The binder, a nanobody, covers a helical face of a DUF3077 domain-containing protein from Pseudomonas. This face is mostly small and greasy, built from alanines and isoleucines, with asparagine and histidine at one end and histidine and glutamate at the other.

Target sequence: MDDQASTVADTLELLHLKQVAIRAALEELSLWVSHRGSVHIHENVMAALAILDIHAEAISSGLERLRA
Starting nanobody sequence: QVQLVESGGGLVQAGGSLRLSCAASGYIDSVVLYGWFRQAPGKEREGVAAMEVADGSPLYADSVKGRFTISRDKGKNTVYLQMDSLKPEDTATYYCAAQALEPDGSYEFHWGQGTQVTVSS

Here is the predicted structure of the unmutated complex.
Amino acid sequence: MDDQASTVADTLELLHLKQVAIRAALEELSLWVSHRGSVHIHENVMAALAILDIHAEAISSGLERLRA
Amino acid sequence: QVQLVESGGGLVQAGGSLRLSCAASGYIDSVVLYGWFRQAPGKEREGVAAMEVADGSPLYADSVKGRFTISRDKGKNTVYLQMDSLKPEDTATYYCAAQALEPDGSYEFHWGQGTQVTVSS
């Protein structure tokens, strides 16, 4: 068993999970902002989150390969 | 100010191809990312593909990976989306976007007007 490779995969998974939690918090805040009439700010945030989601898909795929 | 103009949309049969173009002009030196988004009627706008200016690395949503290719011609300040193996589910208005670093230190997305892609079965 390669303990270094396992440690890297575990660490990357924790970072991924933290990113998921931050994304959820930002979307909640962005929706609150939108409901108060700042639609432009909400749209800007959601565009940024959509790019983050593409990155997250790639990270998730990479983690699966590391764990194989 | 960043201006983006999309072109190349149209009606195409399933399995066909289209190439979208996005001409970028204005104050584009501060752009850090170009992307393509799409929005079908009654649905939220979603990210399709993106390219960071610094390293040129492309990213794709899983739904289009292997079928769509984002590219950029720096000499013409034009971003492209090559769409192959089109499906009816790809029917949407496609928007070019640029994320720019603004003078106040914030990052803001600038959008084109959109170009319609309709894929018939």
């Amino acid at each position: 068993m390669d303990d270094q490779a396992s440690t890297v995969a575990d660490t990357l998974e924790l970072l991924h999970l933290k990113q998921v939690a931050i994304r959820a918090a930002l979307e909640e805040l962005s929706l609150w902002v939108s409901h108060r009439g700042s639609v432009h700010i909400h749209e800007n945030v959601m565009a940024a989150l959509a790019i983050l989601d593409i990155h997250a898909e790639a990270i998730s795929s990479g983690l699966e390969r590391l764990r194989a | 100010q960043v201006q983006l103009v999309e072109s190349g949309g149209g009606l195409v049969q399933a399995g066909g191809s289209l190439r979208l173009s996005c001409a970028a002009s204005g104050y584009i030196d501060s752009v850090v990312l170009y992307g393509w988004f799409r929005q079908a009627p009654g649905k939220e706008r979603e990210g399709v593909a993106a390219m960071e200016v610094a390293d040129g690395s492309p990213l794709y949503a899983d739904s289009v990976k292997g079928r769509f290719t984002i590219s950029r011609d720096k000499g013409k300040n034009t971003v492209y989306l090559q769409m192959d193996s089109l499906k009816p589910e790809d029917t949407a208005t496609y928007y070019c976007a640029a994320q720019a670093l603004e003078p106040d230190g914030s990052y803001e997305f600038h959008w084109g007007q959109g170009t319609q892609v309709t894929v018939s079965s």

Residues are numbered sequentially along each chain, not by an antibody scheme. The structures are models, and every verdict on binding is likewise computed; nothing here was measured at the bench.

In the starting design, F109 in CDR3 lay at the center, against the target's A47, A48 and I51, while its backbone hydrogen-bonded to the target's N44. Next to it, E108 hydrogen-bonded to the target's H40, and the backbone of Y107 also reached N44. Framework residues F37 and W111 added contacts around A47, and F37 extended to A50 and I51. L33 in CDR1 touched I51, and L59 in CDR2 covered I54 and H55. D62 made a backbone hydrogen bond to the target's E57, although the two acidic side chains sat close together.

Each design was compared with the current lead. Its changes were kept only if it was predicted to be better; otherwise the next design began from the same lead.

### Design 1: A50S, E52T, L59K

These three CDR2 changes were together predicted to be deleterious, so the starting design remained the current lead. L59 had packed on the target's I54 and H55, while A50 and E52 made only marginal contacts. The model gave no reliable placement for the new side chains. Lysine's charge probably suits the greasy I54 poorly, but the three changes were not separated.

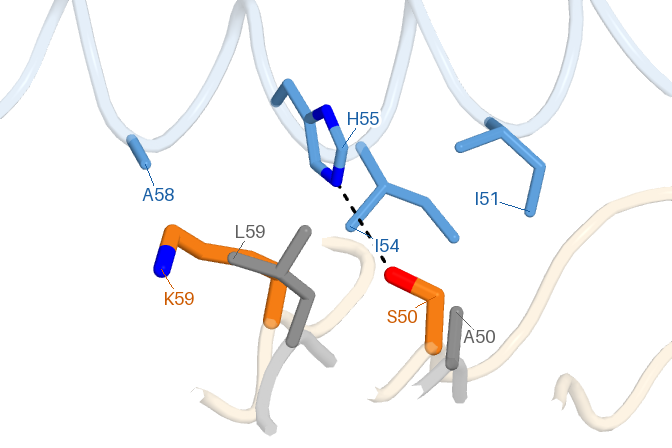
L59K and A50S near the target's I51, I54, H55 and A58, with old side chains in gray, new ones in orange and target residues in blue. Here and below, any dashes link polar atoms that lie close in one sampled model; the text follows the consensus of the predictions, so the two can differ.

### Design 2: L59Y, E108Q, F109M

This combination was expected to reduce affinity greatly, and none of it was kept. It altered the L59 contact with I54 and H55, the E108 hydrogen bond to H40, and the central F109 packing. Methionine is nonpolar but lacks phenylalanine's flat ring, which may matter against A47, A48 and I51. With no dependable pose, the loss cannot be assigned to one position.

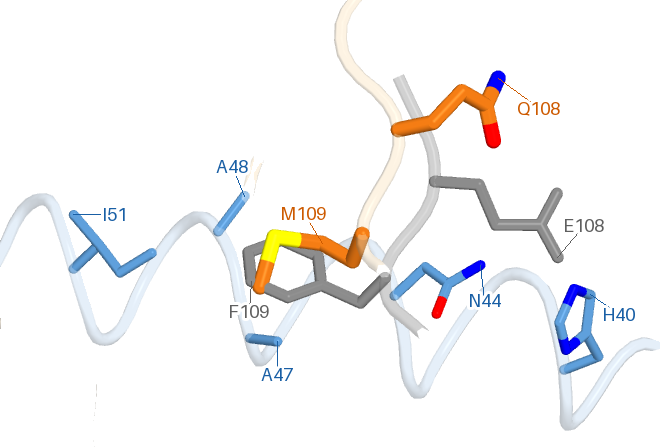
F109M and E108Q beside the target's H40, N44, A47, A48 and I51.

### Design 3: L59Q, F109S

A large predicted loss followed from these two changes, and the lead stood. Both replaced a nonpolar side chain with a polar one: L59 had covered I54 and H55, and F109 had filled the center of the interface. Serine is also far smaller than phenylalanine, so lost greasy contact is a likely cause, though the new arrangement was not modelled with confidence.

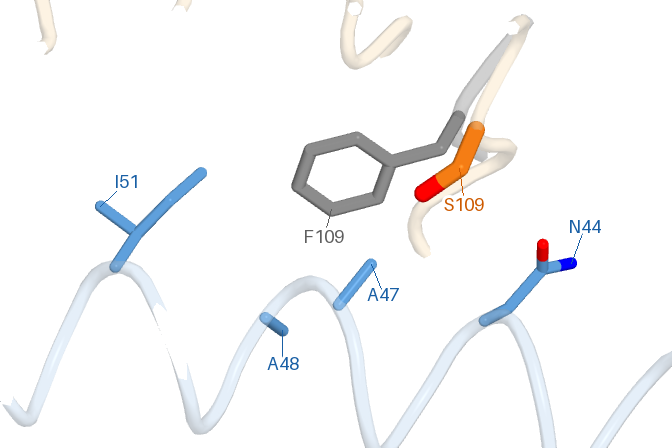
F109S facing the target's N44, A47, A48 and I51.

### Design 4: L33M, Q99L, E108S, F109Y

The four changes were together predicted to be strongly deleterious and were dropped. Q99 had no steady contact with the target, but L33 touched I51, E108 bonded to H40, and F109 packed on A47, A48 and I51. Tyrosine keeps the ring but adds a polar hydroxyl, which may be unwelcome on this nonpolar patch. E108S also removed a negative charge, so the cause remains shared.

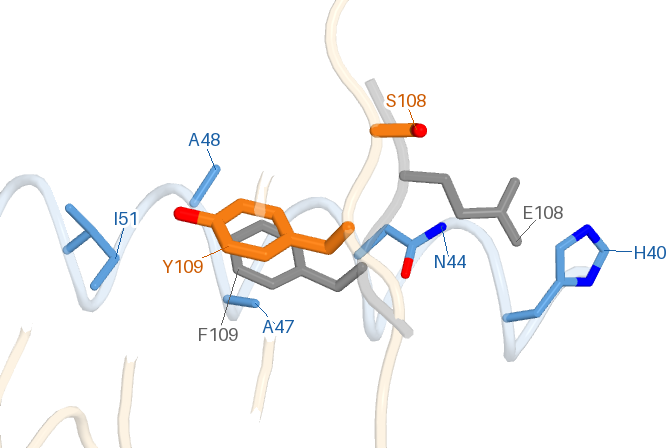
F109Y and E108S near the target's H40, N44, A47, A48 and I51.

### Design 5: L33F, E52T, L59T, E108R

Affinity was expected to fall sharply here, even with F109 untouched, and the starting design still led. E108R reversed the charge of the residue that had bonded to H40, while L59T shortened the side chain covering I54 and H55. Either could have contributed, as could L33F beside I51. The uncertain pose does not show which mattered most.

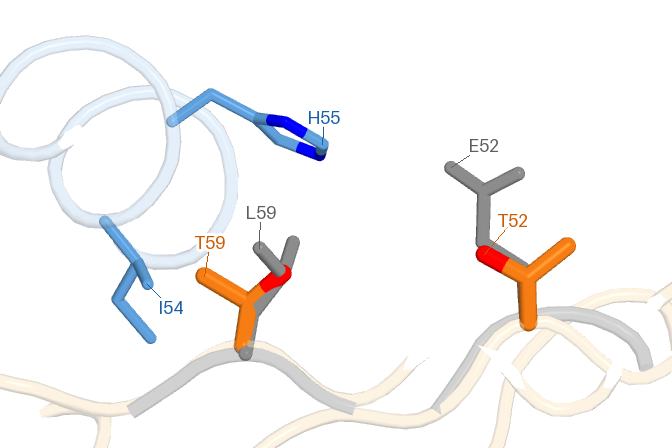
L59T and E52T laid onto the earlier design's pose, with the target's I54 and H55.

### Design 6: A50P, Q99R

This pair was predicted to be beneficial, and both changes were carried into a new current lead. A50 had only grazed the target's I51; P50 packed on both I51 and I54. Proline's larger nonpolar surface plausibly explains the gain. R99, like Q99 before it, made no steady contact, but its contribution was not tested separately.

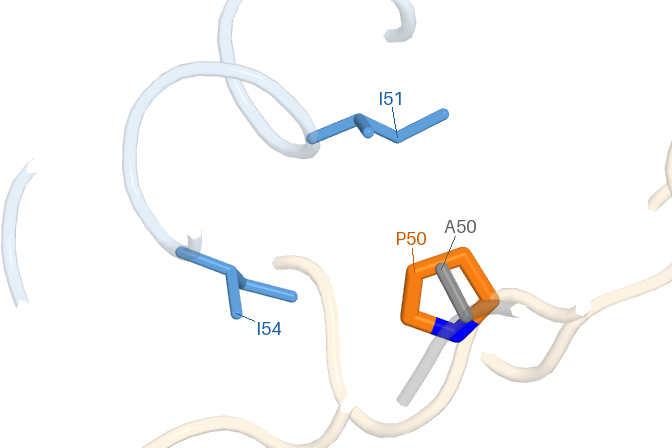
A50P against the target's I51 and I54.

### Design 7: P50E, F109Y

Together these changes were predicted to be strongly deleterious, leaving P50 and F109 in the lead. P50 had packed on I51 and I54, where a charged glutamate would be expected to fit poorly. F109 had packed on N44, A47, A48 and I51, and tyrosine again brought a hydroxyl to that patch. No trustworthy pose was available to divide the loss between them.

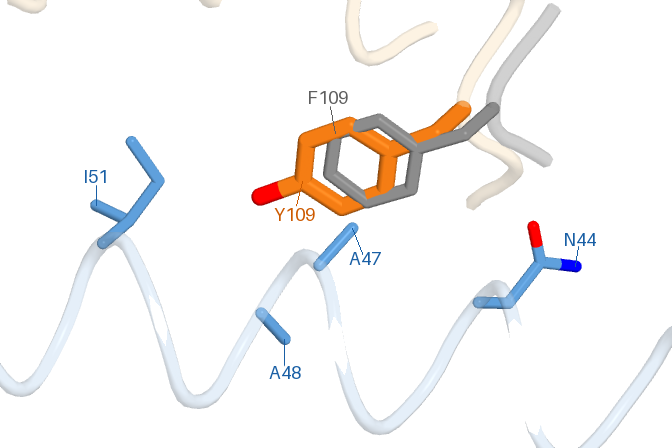
F109Y near the target's N44, A47, A48 and I51.

### Design 8: S30N, P50A, S57L, R99Q

A plain predicted loss came with this set, and the lead kept P50 and R99. Going back to alanine at position 50 reduced a firm contact with I51 and I54 to a slight one with I51. The unchanged L59 also lost its packing on I54. Less nonpolar cover over the isoleucines fits the result; the other three positions made no steady contact before or after.

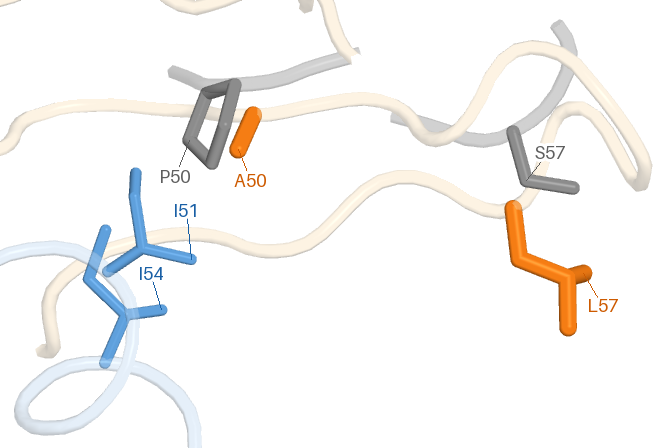
P50A and S57L, with the target's I51 and I54.

### Design 9: I28T, P50A, S57L, R99Q

This close relative of the previous design, with I28T in place of S30N, was also predicted to be deleterious and was not kept. P50A again gave up the packing on I54 and left only light contact with I51. Positions 28, 57 and 99 stayed clear of steady target contact. The smaller alanine is a reasonable explanation, but R99Q accompanied it both times.

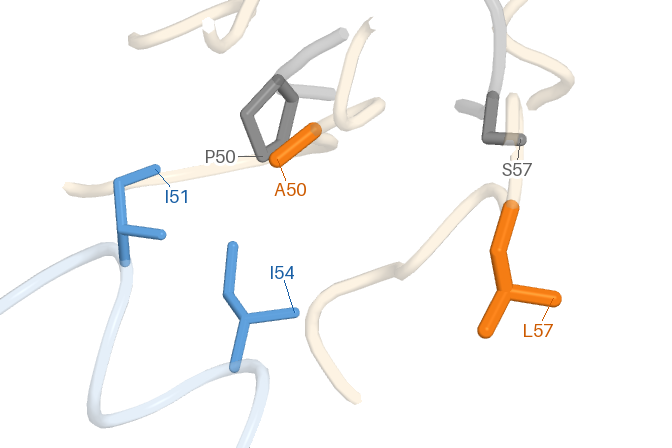
P50A and S57L in this second combination, with the target's I51 and I54.

### Design 10: Y107W, F109I

The two CDR3 changes were expected to reduce affinity by a large margin, so Y107 and F109 were retained. Y107 was making only slight contact with N44 in the current lead, whereas F109 was packed on N44, A47, A48 and I51. Isoleucine is greasy but has no aromatic ring, suggesting that nonpolar character alone may not suffice. The modelled pose was too uncertain to confirm this.

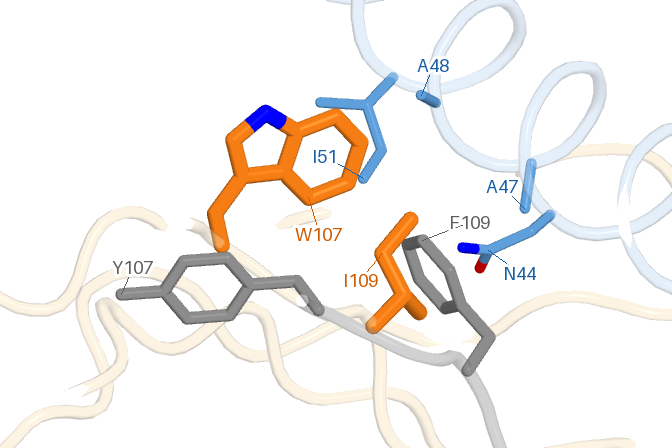
F109I and Y107W beside the target's N44, A47, A48 and I51.

### Design 11: L33F, L59Y, E108K

These changes produced a large predicted loss, and the lead was unchanged. E108 had hydrogen-bonded to H40 and packed on it; lysine replaced its negative charge with a positive one. That reversal is a plausible contributor, since F109 was intact. L33 and L59 also changed at their contacts with I51 and with I54 and H55, so it was not isolated.

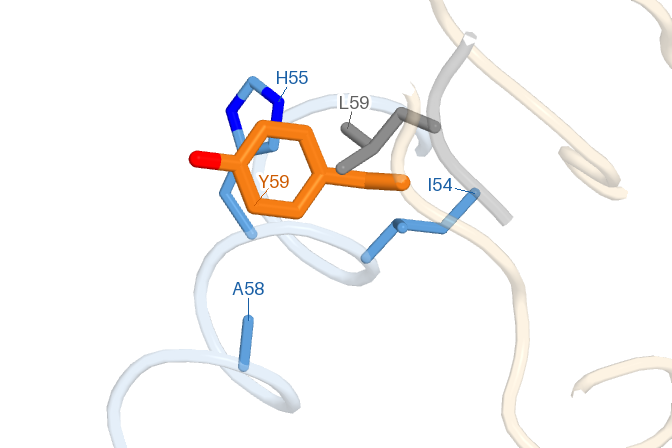
L59Y near the target's I54, H55 and A58.

### Design 12: L33F, Y107F, F109W

Three aromatic replacements were together predicted to be strongly deleterious, and all were discarded. F109W kept an aromatic, mostly nonpolar side chain but made it larger. A tight fit against A47, A48 and I51 could explain why the bulk was not tolerated. L33F and Y107F changed at the same time, and no dependable new contacts could be read.

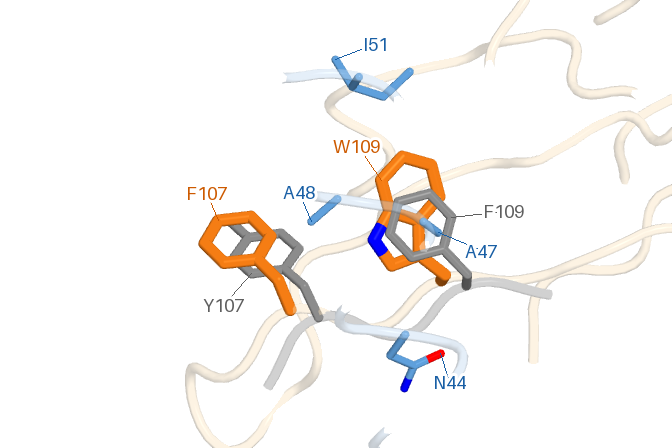
F109W and Y107F, with the target's N44, A47, A48 and I51.

### Design 13: L33V, P58A, L59F

This combination was expected to enhance affinity, and its three changes joined P50 and R99 in the current lead. F59 packed on the target's H55 and A58, whereas L59 had packed on I54 and H55. The broader aromatic surface may have helped. V33 touched I51 less than L33 had, and the binder's position 58 had no steady contact in either form.

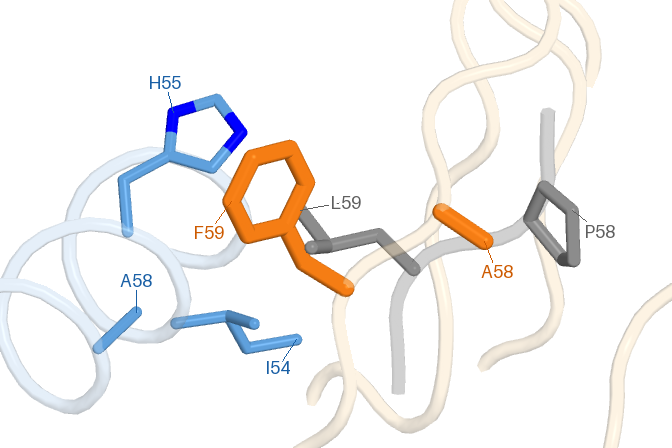
L59F and P58A near the target's I54, H55 and A58.

### Design 14: F59W, E108D, F109H

A large predicted loss ruled out this set, and F59, E108 and F109 stayed in the lead. E108 had been bonding to both H40 and N44. Aspartate keeps the negative charge but is shorter, so reach may matter there. F109H also put a more polar ring on the alanine and isoleucine patch. Without a reliable pose, F59W could not be judged separately.

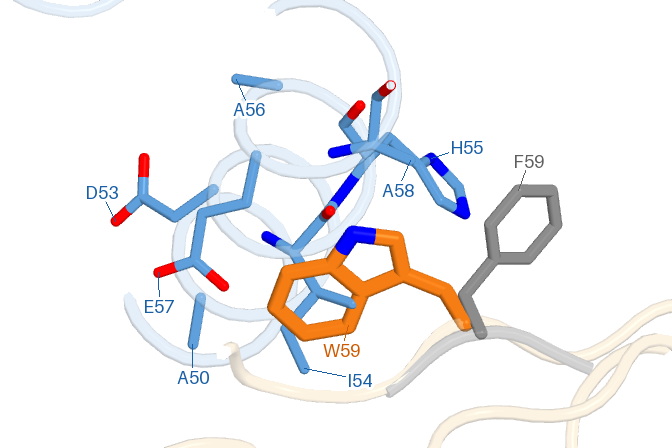
F59W laid onto the earlier design's pose, with the target's A50, D53, I54, H55, A56, E57 and A58.

### Design 15: P50Y, F59W, F109Q

Predicted affinity fell far below that of the lead, and none of these changes was kept. P50 had packed on I51 and I54, F59 on H55 and A58, and F109 on the central patch. Glutamine replaced that last nonpolar ring with a polar chain, a likely source of loss. The uncertain pose leaves the shares of P50Y and F59W unresolved.

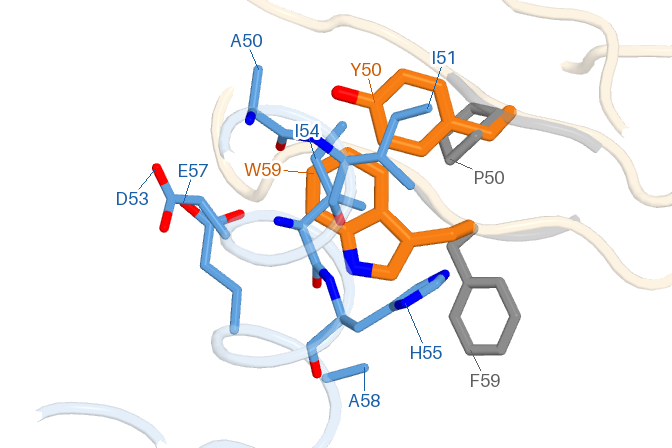
P50Y and F59W laid onto the earlier design's pose, with the target's A50, I51, D53, I54, H55, E57 and A58.

### Design 16: F59L, E108K

This pair was predicted to be strongly deleterious, and the lead kept F59 and E108. L59 returned to I54 and H55, giving up A58, so it still had a nonpolar contact. K108 lost the hydrogen bonds to H40 and N44 and only grazed N44. The lost bonds and reversed charge offer a plausible reason, although the binder's A61 also lost its packing on I54.

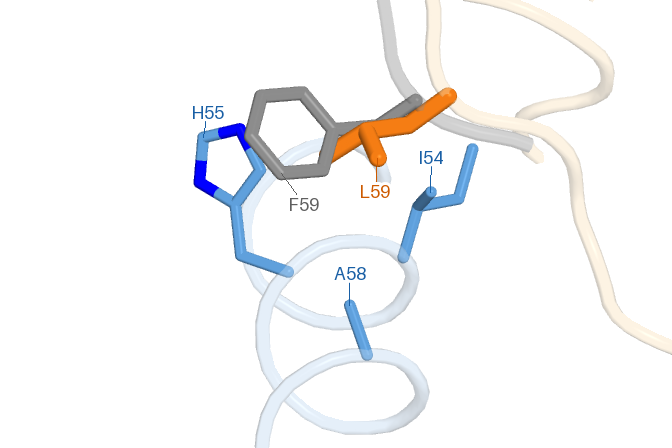
F59L near the target's I54, H55 and A58.

### Design 17: V33Q, S106W

These changes were together predicted to be neutral, so the current lead stayed in place. Q33 touched I51 as lightly as V33 had. W106 packed on the target's I41 and N44, where S106 had made no steady contact. The added contact did not yield a predicted gain, and the contacts do not explain why.

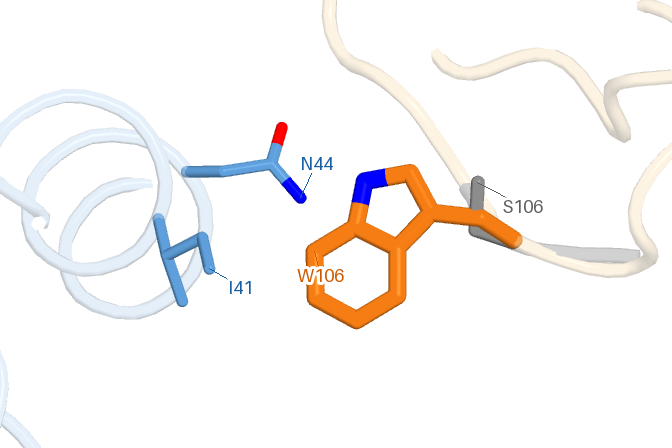
S106W against the target's I41 and N44.

### Design 18: S30N, V33Q, F59W, S106W

This set was predicted to be beneficial, and all four changes entered the new current lead. W59 packed on H55 and A58, as F59 had; W106 packed on N44; and the binder's F37 gained contact with the target's A50. N30 made no steady contact. Since V33Q and S106W had been neutral as a pair, the gain seems to depend on S30N, F59W or their combination with the others, but the contacts do not settle it.

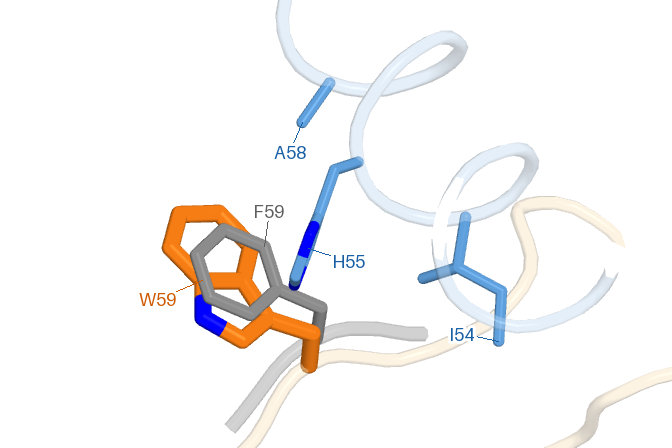
F59W near the target's I54, H55 and A58.

### Design 19: Q33L, P50A, W59L, W106S

Putting back four of the starting residues was expected to reduce affinity greatly, and the lead was unaltered. L33 regained its packing on I51, but A50 lost most of what P50 had made, L59 gave up A58 for I54, and S106 no longer held N44. Reduced nonpolar and aromatic surface may account for the loss, without showing which change weighed most.

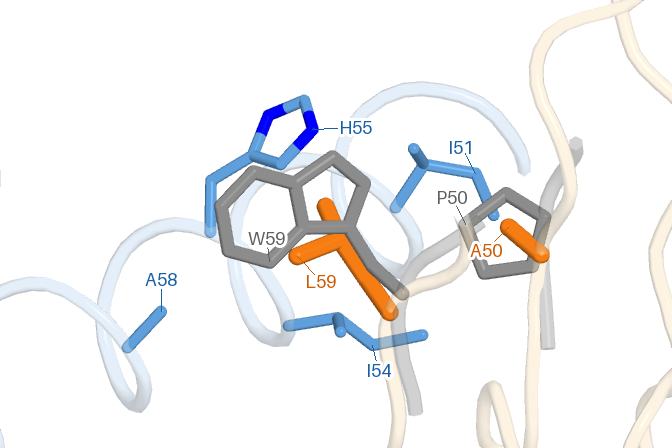
W59L and P50A, with the target's I51, I54, H55 and A58.

The best design overall was design 18, a large predicted gain over the starting nanobody. It carried S30N, L33Q, A50P, P58A, L59W, Q99R and S106W, and its modelled interface was held with moderate confidence.

Final nanobody sequence: QVQLVESGGGLVQAGGSLRLSCAASGYIDNVVQYGWFRQAPGKEREGVAPMEVADGSAWYADSVKGRFTISRDKGKNTVYLQMDSLKPEDTATYYCAARALEPDGWYEFHWGQGTQVTVSS

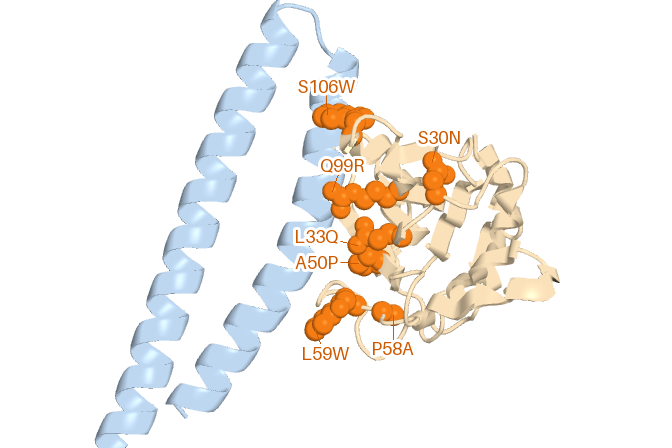
The whole final complex, with the target in pale blue, the binder in pale orange and the side chains that differ from the start as orange spheres.

### What this target wants from a binder

The predictions favor a nonpolar, aromatic center. Phenylalanine at binder position 109 is the safest choice over the target's A47, A48 and I51: every design that replaced it, whether with a polar, aliphatic or different aromatic residue, was predicted to be far worse. It never changed alone, however, so the size of its own effect is unknown.

Glutamate at 108 is similarly favored beside H40. Designs with a neutral, positive or shorter acidic residue there all showed large predicted losses, again alongside other changes. Positive charge deserves particular caution.

At position 50, a compact nonpolar proline is favored over I51 and I54. Alanine covers them less, and the designs carrying glutamate or tyrosine fared badly, though always with F109 changed too. At position 59, a broad aromatic such as phenylalanine or tryptophan appears in the improved designs, against H55 and A58. Tryptophan there also appeared in failed designs, so its benefit depends on its partners; lysine, glutamine and threonine are poorer bets.

Position 33 seems to tolerate light contact, since valine and glutamine both occurred in improved designs. Tryptophan at 106 can add contact with N44, but was not enough to bring a predicted gain when paired only with V33Q. F37, W111 and D62 were never varied: the first two supply nonpolar contact worth preserving, while D62 combines a useful backbone hydrogen bond with an awkward closeness to the target's acidic E57.

Overall, the predictions favor keeping F109 and E108, building nonpolar cover around the isoleucines, and avoiding polar or charged replacements in the greasy center.